# Tuning a minibinder against Ranaspumin-5

Target, Ranaspumin-5 from Hyloidea frogs (possibly a single domain): MGAPGGAAGPLLVLNILGSVVHETKPPEGVNLALKGIASSDSIASNGSVTGLAAKAIDGIRVSDFFKGHCSLTNGLNNPTWWKVDLKKSYKISSVFVTNRDDCCTERLLHAEIRIGSNPDHNHNPICAEVKTVASSNIGFCCGGMEGRYVSVSVPRKEQLSLCEVEVYGDLKKVLHCA

Starting binder, 71 residues: QNLTIEQVARQIHKIAKDIKDKKIARKKLKDFKKIVEKQFKEGVFSELEQKQILRYFKKNFKEVDEEIKKQ

Co-folded model of the target and the binder:
């Protein structure tokens, strides 16, 4: 028996009732996060590489932290968080997250992706929870949830690193997930 | 002294990228891997951490080997 039949197959993305990682073609619409303003609970460095919050919305999906395109928090806060202010409220169809893969991939497990109008992300509803880190790029269907703020928070004391966060949606219409 | 997983990842990257002579870089990666694998046996790293470390070594060995072949 040669190669398994599941190699390189796409992952499914479900609606908000049970989000699943999906890696097929690019989602509909534009990545709204590229023009947003990112912040995080803290900023840490490893060697000469500083994990600024804005690196997670620089448009570059490189998952090796040391190539300089990932955010990093310092691990002193419970919870640890990152967020983007999209500057306007959109109907958010999907959020894609690129995790670091040079180490420490498990740090993203049980991260909550929240979308809403509150600048305090703790008061915004949950779109999805990260239940697996088997793939460094993880997509979630958010079903048209309205929000200006998108956050990724891990509900424990941890270092959070995000190499890219992409937000797809539209001002007026609900775009399809998948 | 026990290494952290972040220190291991940083050192792998530094050896692979910063050393100009890539044949020397390859040798130093190999030597560092032996040091890290000793700490695997000493229980410094979880099974998941060991898998992540070995994957990052493999990625960097591949990149170094490709650079050597371009010479």
């Amino acid at each position: 028996m040669g190669a398994p039949g599941g190699a390189a197959g796409p992952l499914l993305v479900l609606n908000i009732l049970g989000s699943v990682v999906h890696e097929t073609k690019p989602p509909e619409g534009v990545n709204l996060a590229l023009k947003g303003i990112a912040s995080s609970d803290s900023i840490a460095s490893n060697g000469s590489v500083t994990g600024l919050a804005a690196k997670a919305i620089d448009g570059i999906r490189v998952s090796d932290f040391f190539k300089g395109h990932c955010s990093l928090t310092n691990g002193l806060n419970n919870p640890t968080w990152w967020k983007v202010d999209l500057k306007k409220s959109y109907k958010i169809s999907s959020v894609f997250v690129t995790n670091r893969d040079d180490c420490c991939t498990e740090r993203l497990l049980h991260a909550e992706i929240r979308i809403g109008s509150n600048p305090d992300h703790n008061h915004n509803p949950i779109c999805a929870e990260v239940k697996t880190v088997a793939s460094s790029n993880i997509g979630f269907c958010c079903g048209g949830m309205e929000g200006r703020y998108v956050s990724v928070s891990v509900p424990r004391k941890e270092q959070l690193s995000l190499c890219e966060v992409e937000v797809y949606g539209d001002l007026k219409k609900v775009l399809h997930c998948a | 002294q026990n290494l952290t997983i972040e220190q291991v990842a940083r050192q792998i990257h530094k050896i692979a990228k910063d050393i100009k002579d890539k044949k020397i870089a390859r040798k130093k990666l190999k030597d560092f891997k032996k040091i890290v694998e000793k700490q695997f046996k000493e229980g410094v790293f979880s099974e998941l951490e060991q898998k992540q470390i070995l994957r990052y070594f493999k990625k960097n060995f591949k990149e170094v080997d490709e650079e050597i072949k371009k010479q």

The target site combines an acidic loop stretch (Asp101, Asp102), neighboring Cys103 to Glu106, aromatic Phe66, and charged or polar residues including Asn46, Asp64, Lys67, Arg100 and Arg107. The binder meets it with helices 1 and 3. All structures and outcomes here come from a model's predictions, not from experiments. Each round swaps binder residues in the running best and is compared with it.

## Round 1: p.Gln52Gly

What happens when binder position 52 has no side chain? Gln52, in helix 3, hydrogen-bonds to the target's Thr105, Glu106 and Cys104 backbone.

The result is a predicted loss, and the model cannot place the binder reliably. Glycine cannot make those side-chain bonds and may also loosen the helix.

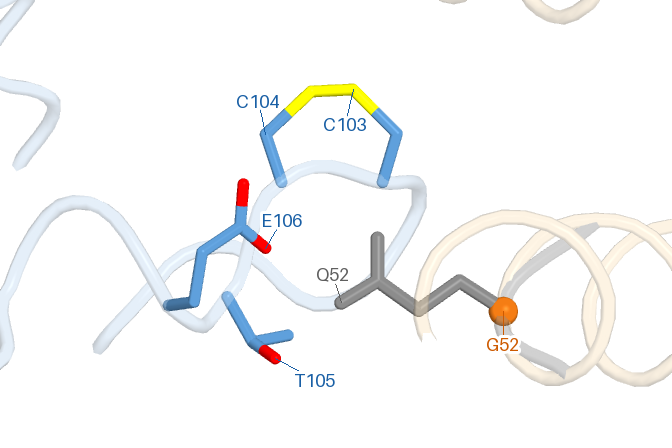
The p.Gln52Gly variant overlaid on the earlier pose, with the old side chain gray, the new residue orange and target Cys103 to Glu106 blue. Here and below, any dashes link polar atoms that lie close in one sampled model; the discussion ignores those that don't recur across predictions.

## Round 2: p.Glu6Lys

How does reversing a charge in helix 1 play out? Glu6 forms salt bridges with target Arg100 and Arg107 and a hydrogen bond with Asn46.

This variant ranks lower, with no dependable pose. Lysine probably replaces attraction to the two arginines with repulsion. The starting design remains the running best.

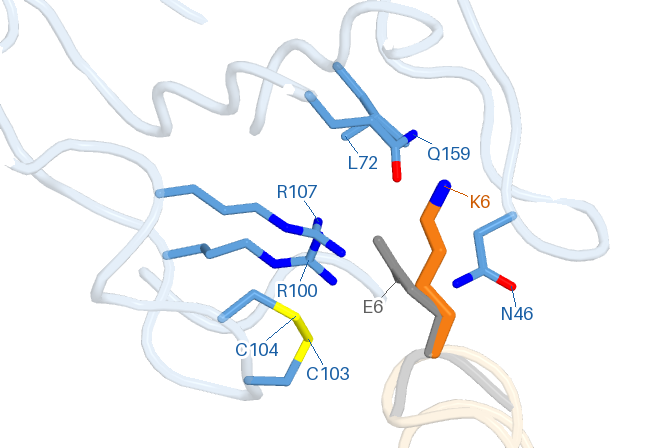
The p.Glu6Lys variant overlaid on the earlier pose, near target Asn46, Arg100 and Arg107.

## Round 3: p.Gln52Glu + p.Lys59Arg

What do two conservative swaps in helix 3 do together? Gln52 bonds to the target's Cys104 backbone, Thr105 and Glu106, while Lys59 pairs with Asp101.

They bring a predicted gain, and both enter the running best. Glu52 hydrogen-bonds to the target backbone at Cys104 and Thr105, and both bonds to and rests against Thr105's side chain, though it lies near like-charged Glu106. Arg59 keeps the Asp101 salt bridge. The extra backbone bond may help, but neither swap can be credited alone.

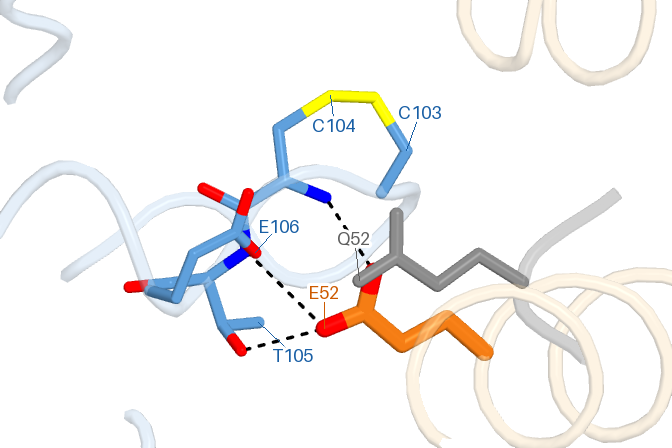
The p.Gln52Glu swap beside target Cys103, Cys104, Thr105 and Glu106.

## Round 4: p.Arg59Ala

How does a small, neutral residue fare at 59? Arg59 forms a salt bridge with target Asp101.

By the model, this design is far less likely to bind, and its placement is uncertain. Alanine has neither charge nor reach, which suggests that the salt bridge is an important anchor.

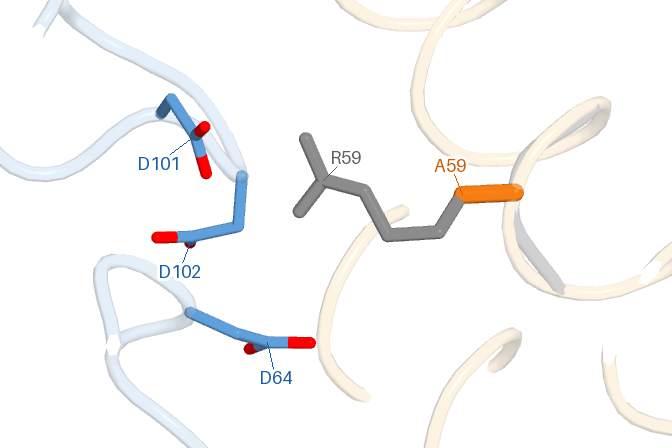
The p.Arg59Ala variant overlaid on the earlier pose, near target Asp64, Asp101 and Asp102.

## Round 5: p.Arg10Leu

What follows from a hydrophobic residue at 10? Arg10, in helix 1, hydrogen-bonds to target Asn46 and lies against Phe66.

The design ranks higher, so Leu10 joins the running best. It gives up the hydrogen bond but sits against Gly47 and Phe66. A compact, nonpolar side chain plausibly suits this aromatic patch better than a long, charged one.

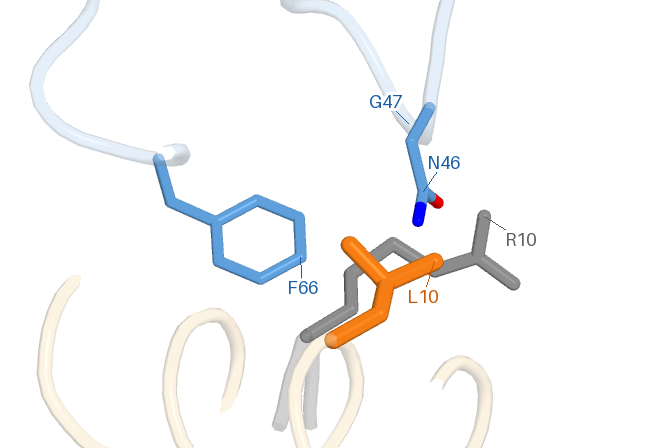
The p.Arg10Leu swap beside target Asn46, Gly47 and Phe66.

## Round 6: p.Tyr56Phe

What is the effect of removing one hydroxyl? Tyr56, in helix 3, hydrogen-bonds to target Asp64 and rests on Asp64 and Asp102.

A large predicted loss follows. Phe56 touches Asp102 and Cys103 but has no bond to Asp64, and binder Glu63 loses its salt bridge to Lys67. New contacts do not compensate: binder Ile5 touches Cys104, Glu6 gains a backbone hydrogen bond with Asn46, and Arg55 pairs with Asp101. The hydroxyl seems to hold the ring in place among acidic neighbors.

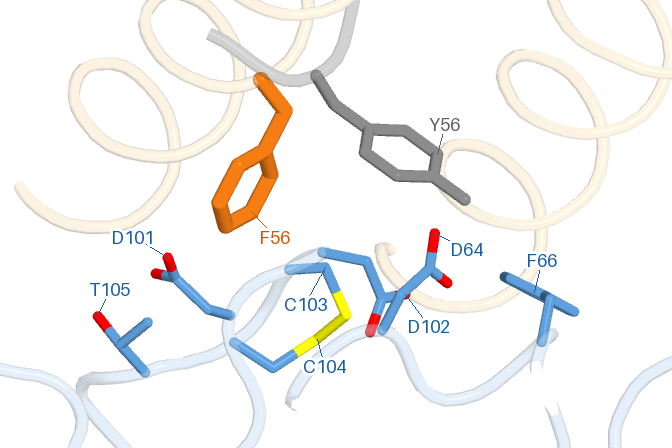
The p.Tyr56Phe swap among target Asp64, Phe66, Asp102 and Cys103.

## Round 7: p.Leu48Glu

How does an acid behave at the edge of the interface? Leu48, in helix 3, only grazes target Glu106.

The variant ranks far lower, and the model settles on no reliable pose. So light a contact does not explain this. Repulsion is a possibility, since Glu48 would add negative charge near target Glu106, which already has binder Glu52 close by.

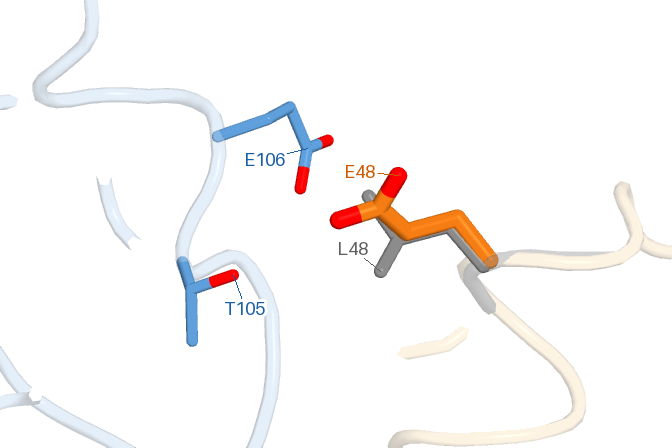
The p.Leu48Glu variant overlaid on the earlier pose, near target Thr105 and Glu106.

## Round 8: p.Arg59Gln

What does a polar but uncharged side chain do at 59? Arg59 is the salt-bridge partner of target Asp101.

The predicted loss is large, again without a trustworthy pose. Glutamine can donate hydrogen bonds, yet it fares poorly, as alanine does. This position appears to need the positive charge and length that lysine and arginine share.

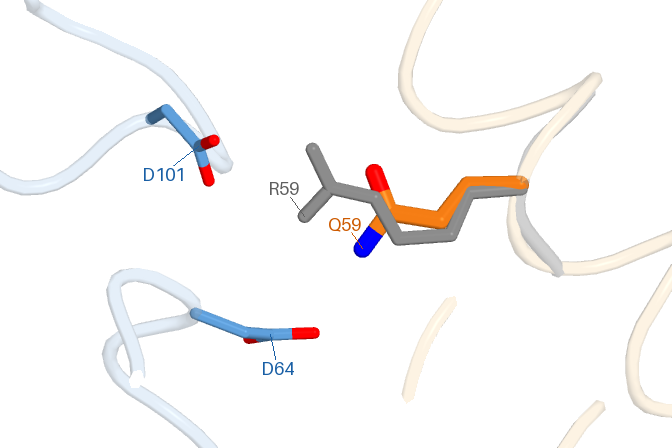
The p.Arg59Gln variant overlaid on the earlier pose, near target Asp64 and Asp101.

## Round 9: p.Ile5Pro

What does proline do near the start of helix 1? Ile5 lies against target Cys103.

This design is far more likely to bind, by the model, and becomes the running best. Pro5 only brushes Cys103 and Cys104, and binder Glu52 loses its bond to the Thr105 backbone, so the contacts do not account for the gain. Proline often fits a helix's first turn and may stabilize it here.

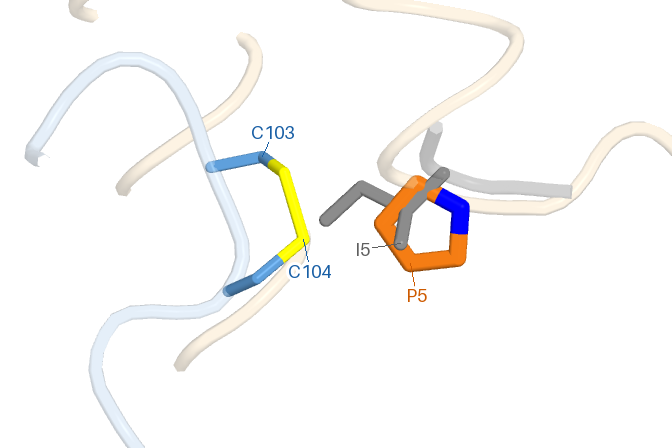
The p.Ile5Pro swap beside target Cys103 and Cys104.

## Round 10: p.Glu52Phe

How does an aromatic ring fare at 52? Glu52 hydrogen-bonds to the target's Cys104 backbone and to Thr105, which it also leans on, close to Glu106.

The design ranks much lower. Phe52 still touches Thr105, and binder Ala9 now meets Asp102, but both hydrogen bonds are gone. Nonpolar contact seems a poor substitute for them.

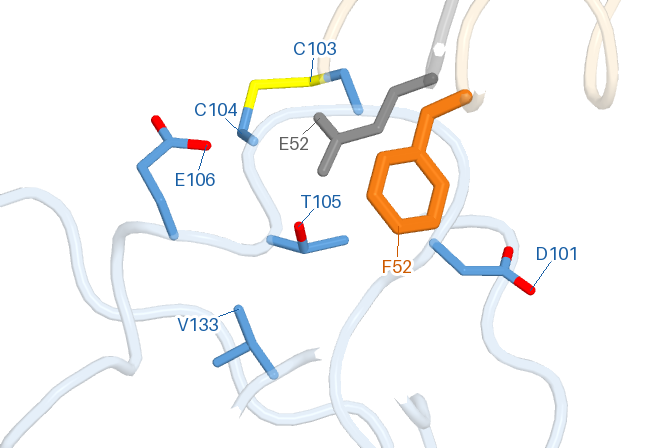
The p.Glu52Phe swap near target Asp101 and Cys103 to Glu106.

## Round 11: p.Glu52Ala

What about a methyl group in the same place? Glu52 bonds to the target's Cys104 backbone and Thr105, with like-charged Glu106 nearby.

Here the model gives a plain predicted loss, milder than with phenylalanine. Ala52 touches only Cys103. Any relief from repulsion is apparently outweighed by the missing hydrogen bonds, although a small residue may be easier to accommodate than a ring.

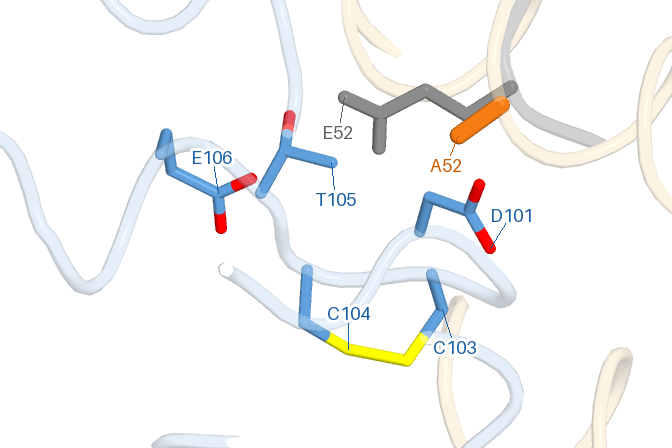
The p.Glu52Ala swap near target Asp101 and Cys103 to Glu106.

## Round 12: p.Glu6Phe + p.Glu52Tyr

What happens when both glutamates become aromatic? Glu6 pairs with target Arg100 and Arg107, bonds to Asn46, and touches Cys103 and Cys104. Glu52 bonds to the Cys104 backbone and Thr105.

The pair ranks far lower and yields no credible pose. Disrupting polar anchors on both helices is a likely cause, but the blame cannot be divided between the swaps.

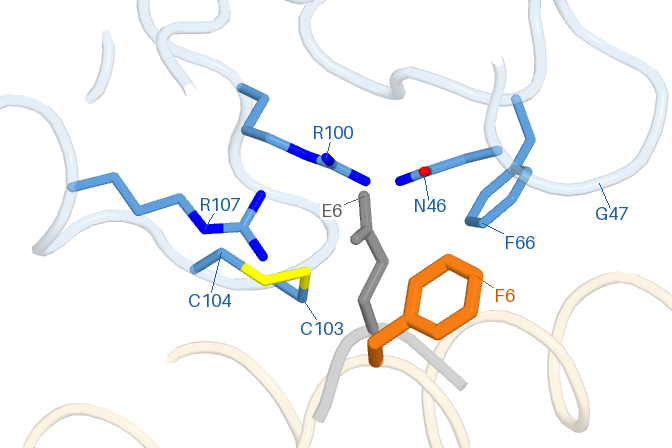
The p.Glu6Phe swap among target Asn46, Arg100, Cys103, Cys104 and Arg107.

## Round 13: p.Tyr56Arg

How does a positive charge at 56 suit its acidic surroundings? Tyr56 bonds to target Asp64 and lies against both it and Asp102.

By the model, the variant is much less likely to bind. Arg56 does form a salt bridge with Asp64 and touches Phe66 and Asp102, while binder Ala9 also meets Phe66. Those contacts leave the drop unexplained. Taken with the phenylalanine result, it suggests that the site needs ring and hydroxyl together.

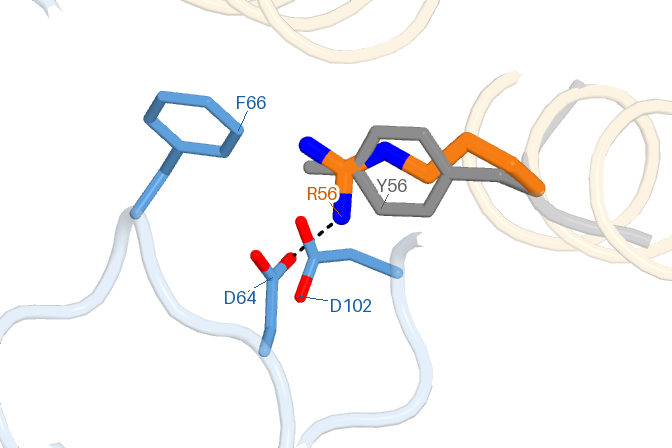
The p.Tyr56Arg swap beside target Asp64, Phe66 and Asp102.

## Round 14: p.Glu63Arg

What does a charge reversal farther along helix 3 bring? Glu63 forms a salt bridge with target Lys67.

It brings a large predicted loss. Arg63 pairs with Asp64 instead but sits near positive Lys67, and binder Glu6 loses contact with Cys104. The new pairing probably cannot offset turning an attraction into a repulsion.

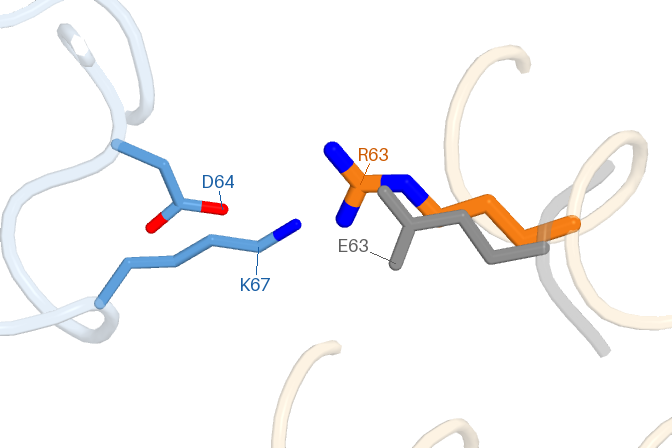
The p.Glu63Arg swap beside target Asp64 and Lys67.

## Round 15: p.Glu52Lys

How does a basic residue behave next to target Glu106? Glu52 sits near that acid while bonding to the Cys104 backbone and Thr105.

The variant ranks far lower. Lys52 bonds to and touches Thr105, but forms no salt bridge with Glu106 and lacks the Cys104 bond. Position 52 likely needs to accept a hydrogen bond from that backbone, which glutamine and glutamate can do and lysine cannot.

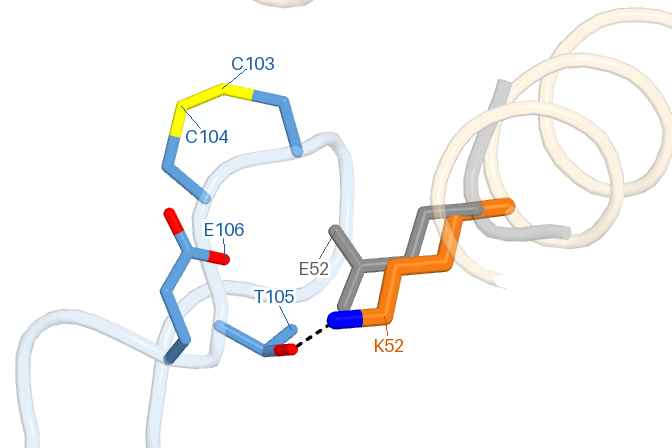
The p.Glu52Lys swap beside target Cys103, Cys104, Thr105 and Glu106.

## What the target wants

The best design comes from round 9 and carries p.Ile5Pro + p.Arg10Leu + p.Gln52Glu + p.Lys59Arg. It ranks far higher than the start, with a confidently predicted interface.

Its sequence: QNLTPEQVALQIHKIAKDIKDKKIARKKLKDFKKIVEKQFKEGVFSELEQKEILRYFKRNFKEVDEEIKKQ

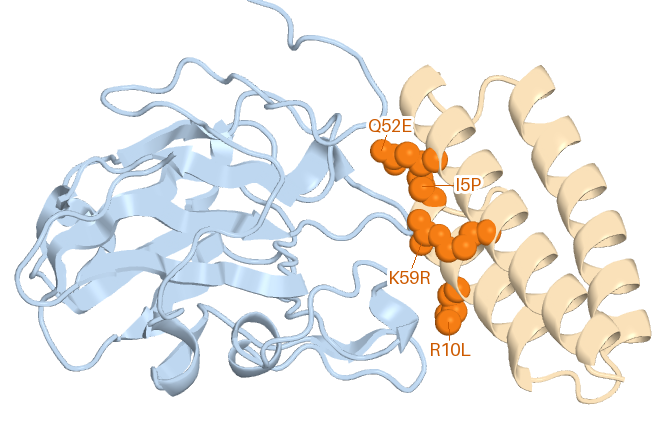
The final complex, with the target pale blue, the binder pale orange and side chains that differ from the start as orange spheres.

On binder helix 1, the predictions favor proline at 5, an acid at 6 facing target Arg100 and Arg107, and leucine at 10 against Gly47 and Phe66. On helix 3, they favor a hydrogen-bond acceptor at 52 for the Cys104 backbone and Thr105, tyrosine at 56 for Asp64, a long basic residue at 59 for Asp101, and an acid at 63 for Lys67. Binder His13 on Phe66 and Arg55 on the Asp101 backbone also contribute contacts, but are untested.

The predictions weigh against reversing the charge at 6, 52 or 63, tiny or aromatic residues at 52, phenylalanine or arginine at 56, and neutral residues at 59. They also discourage an acid at 48, near target Glu106, which binder Glu49 and Glu52 already flank.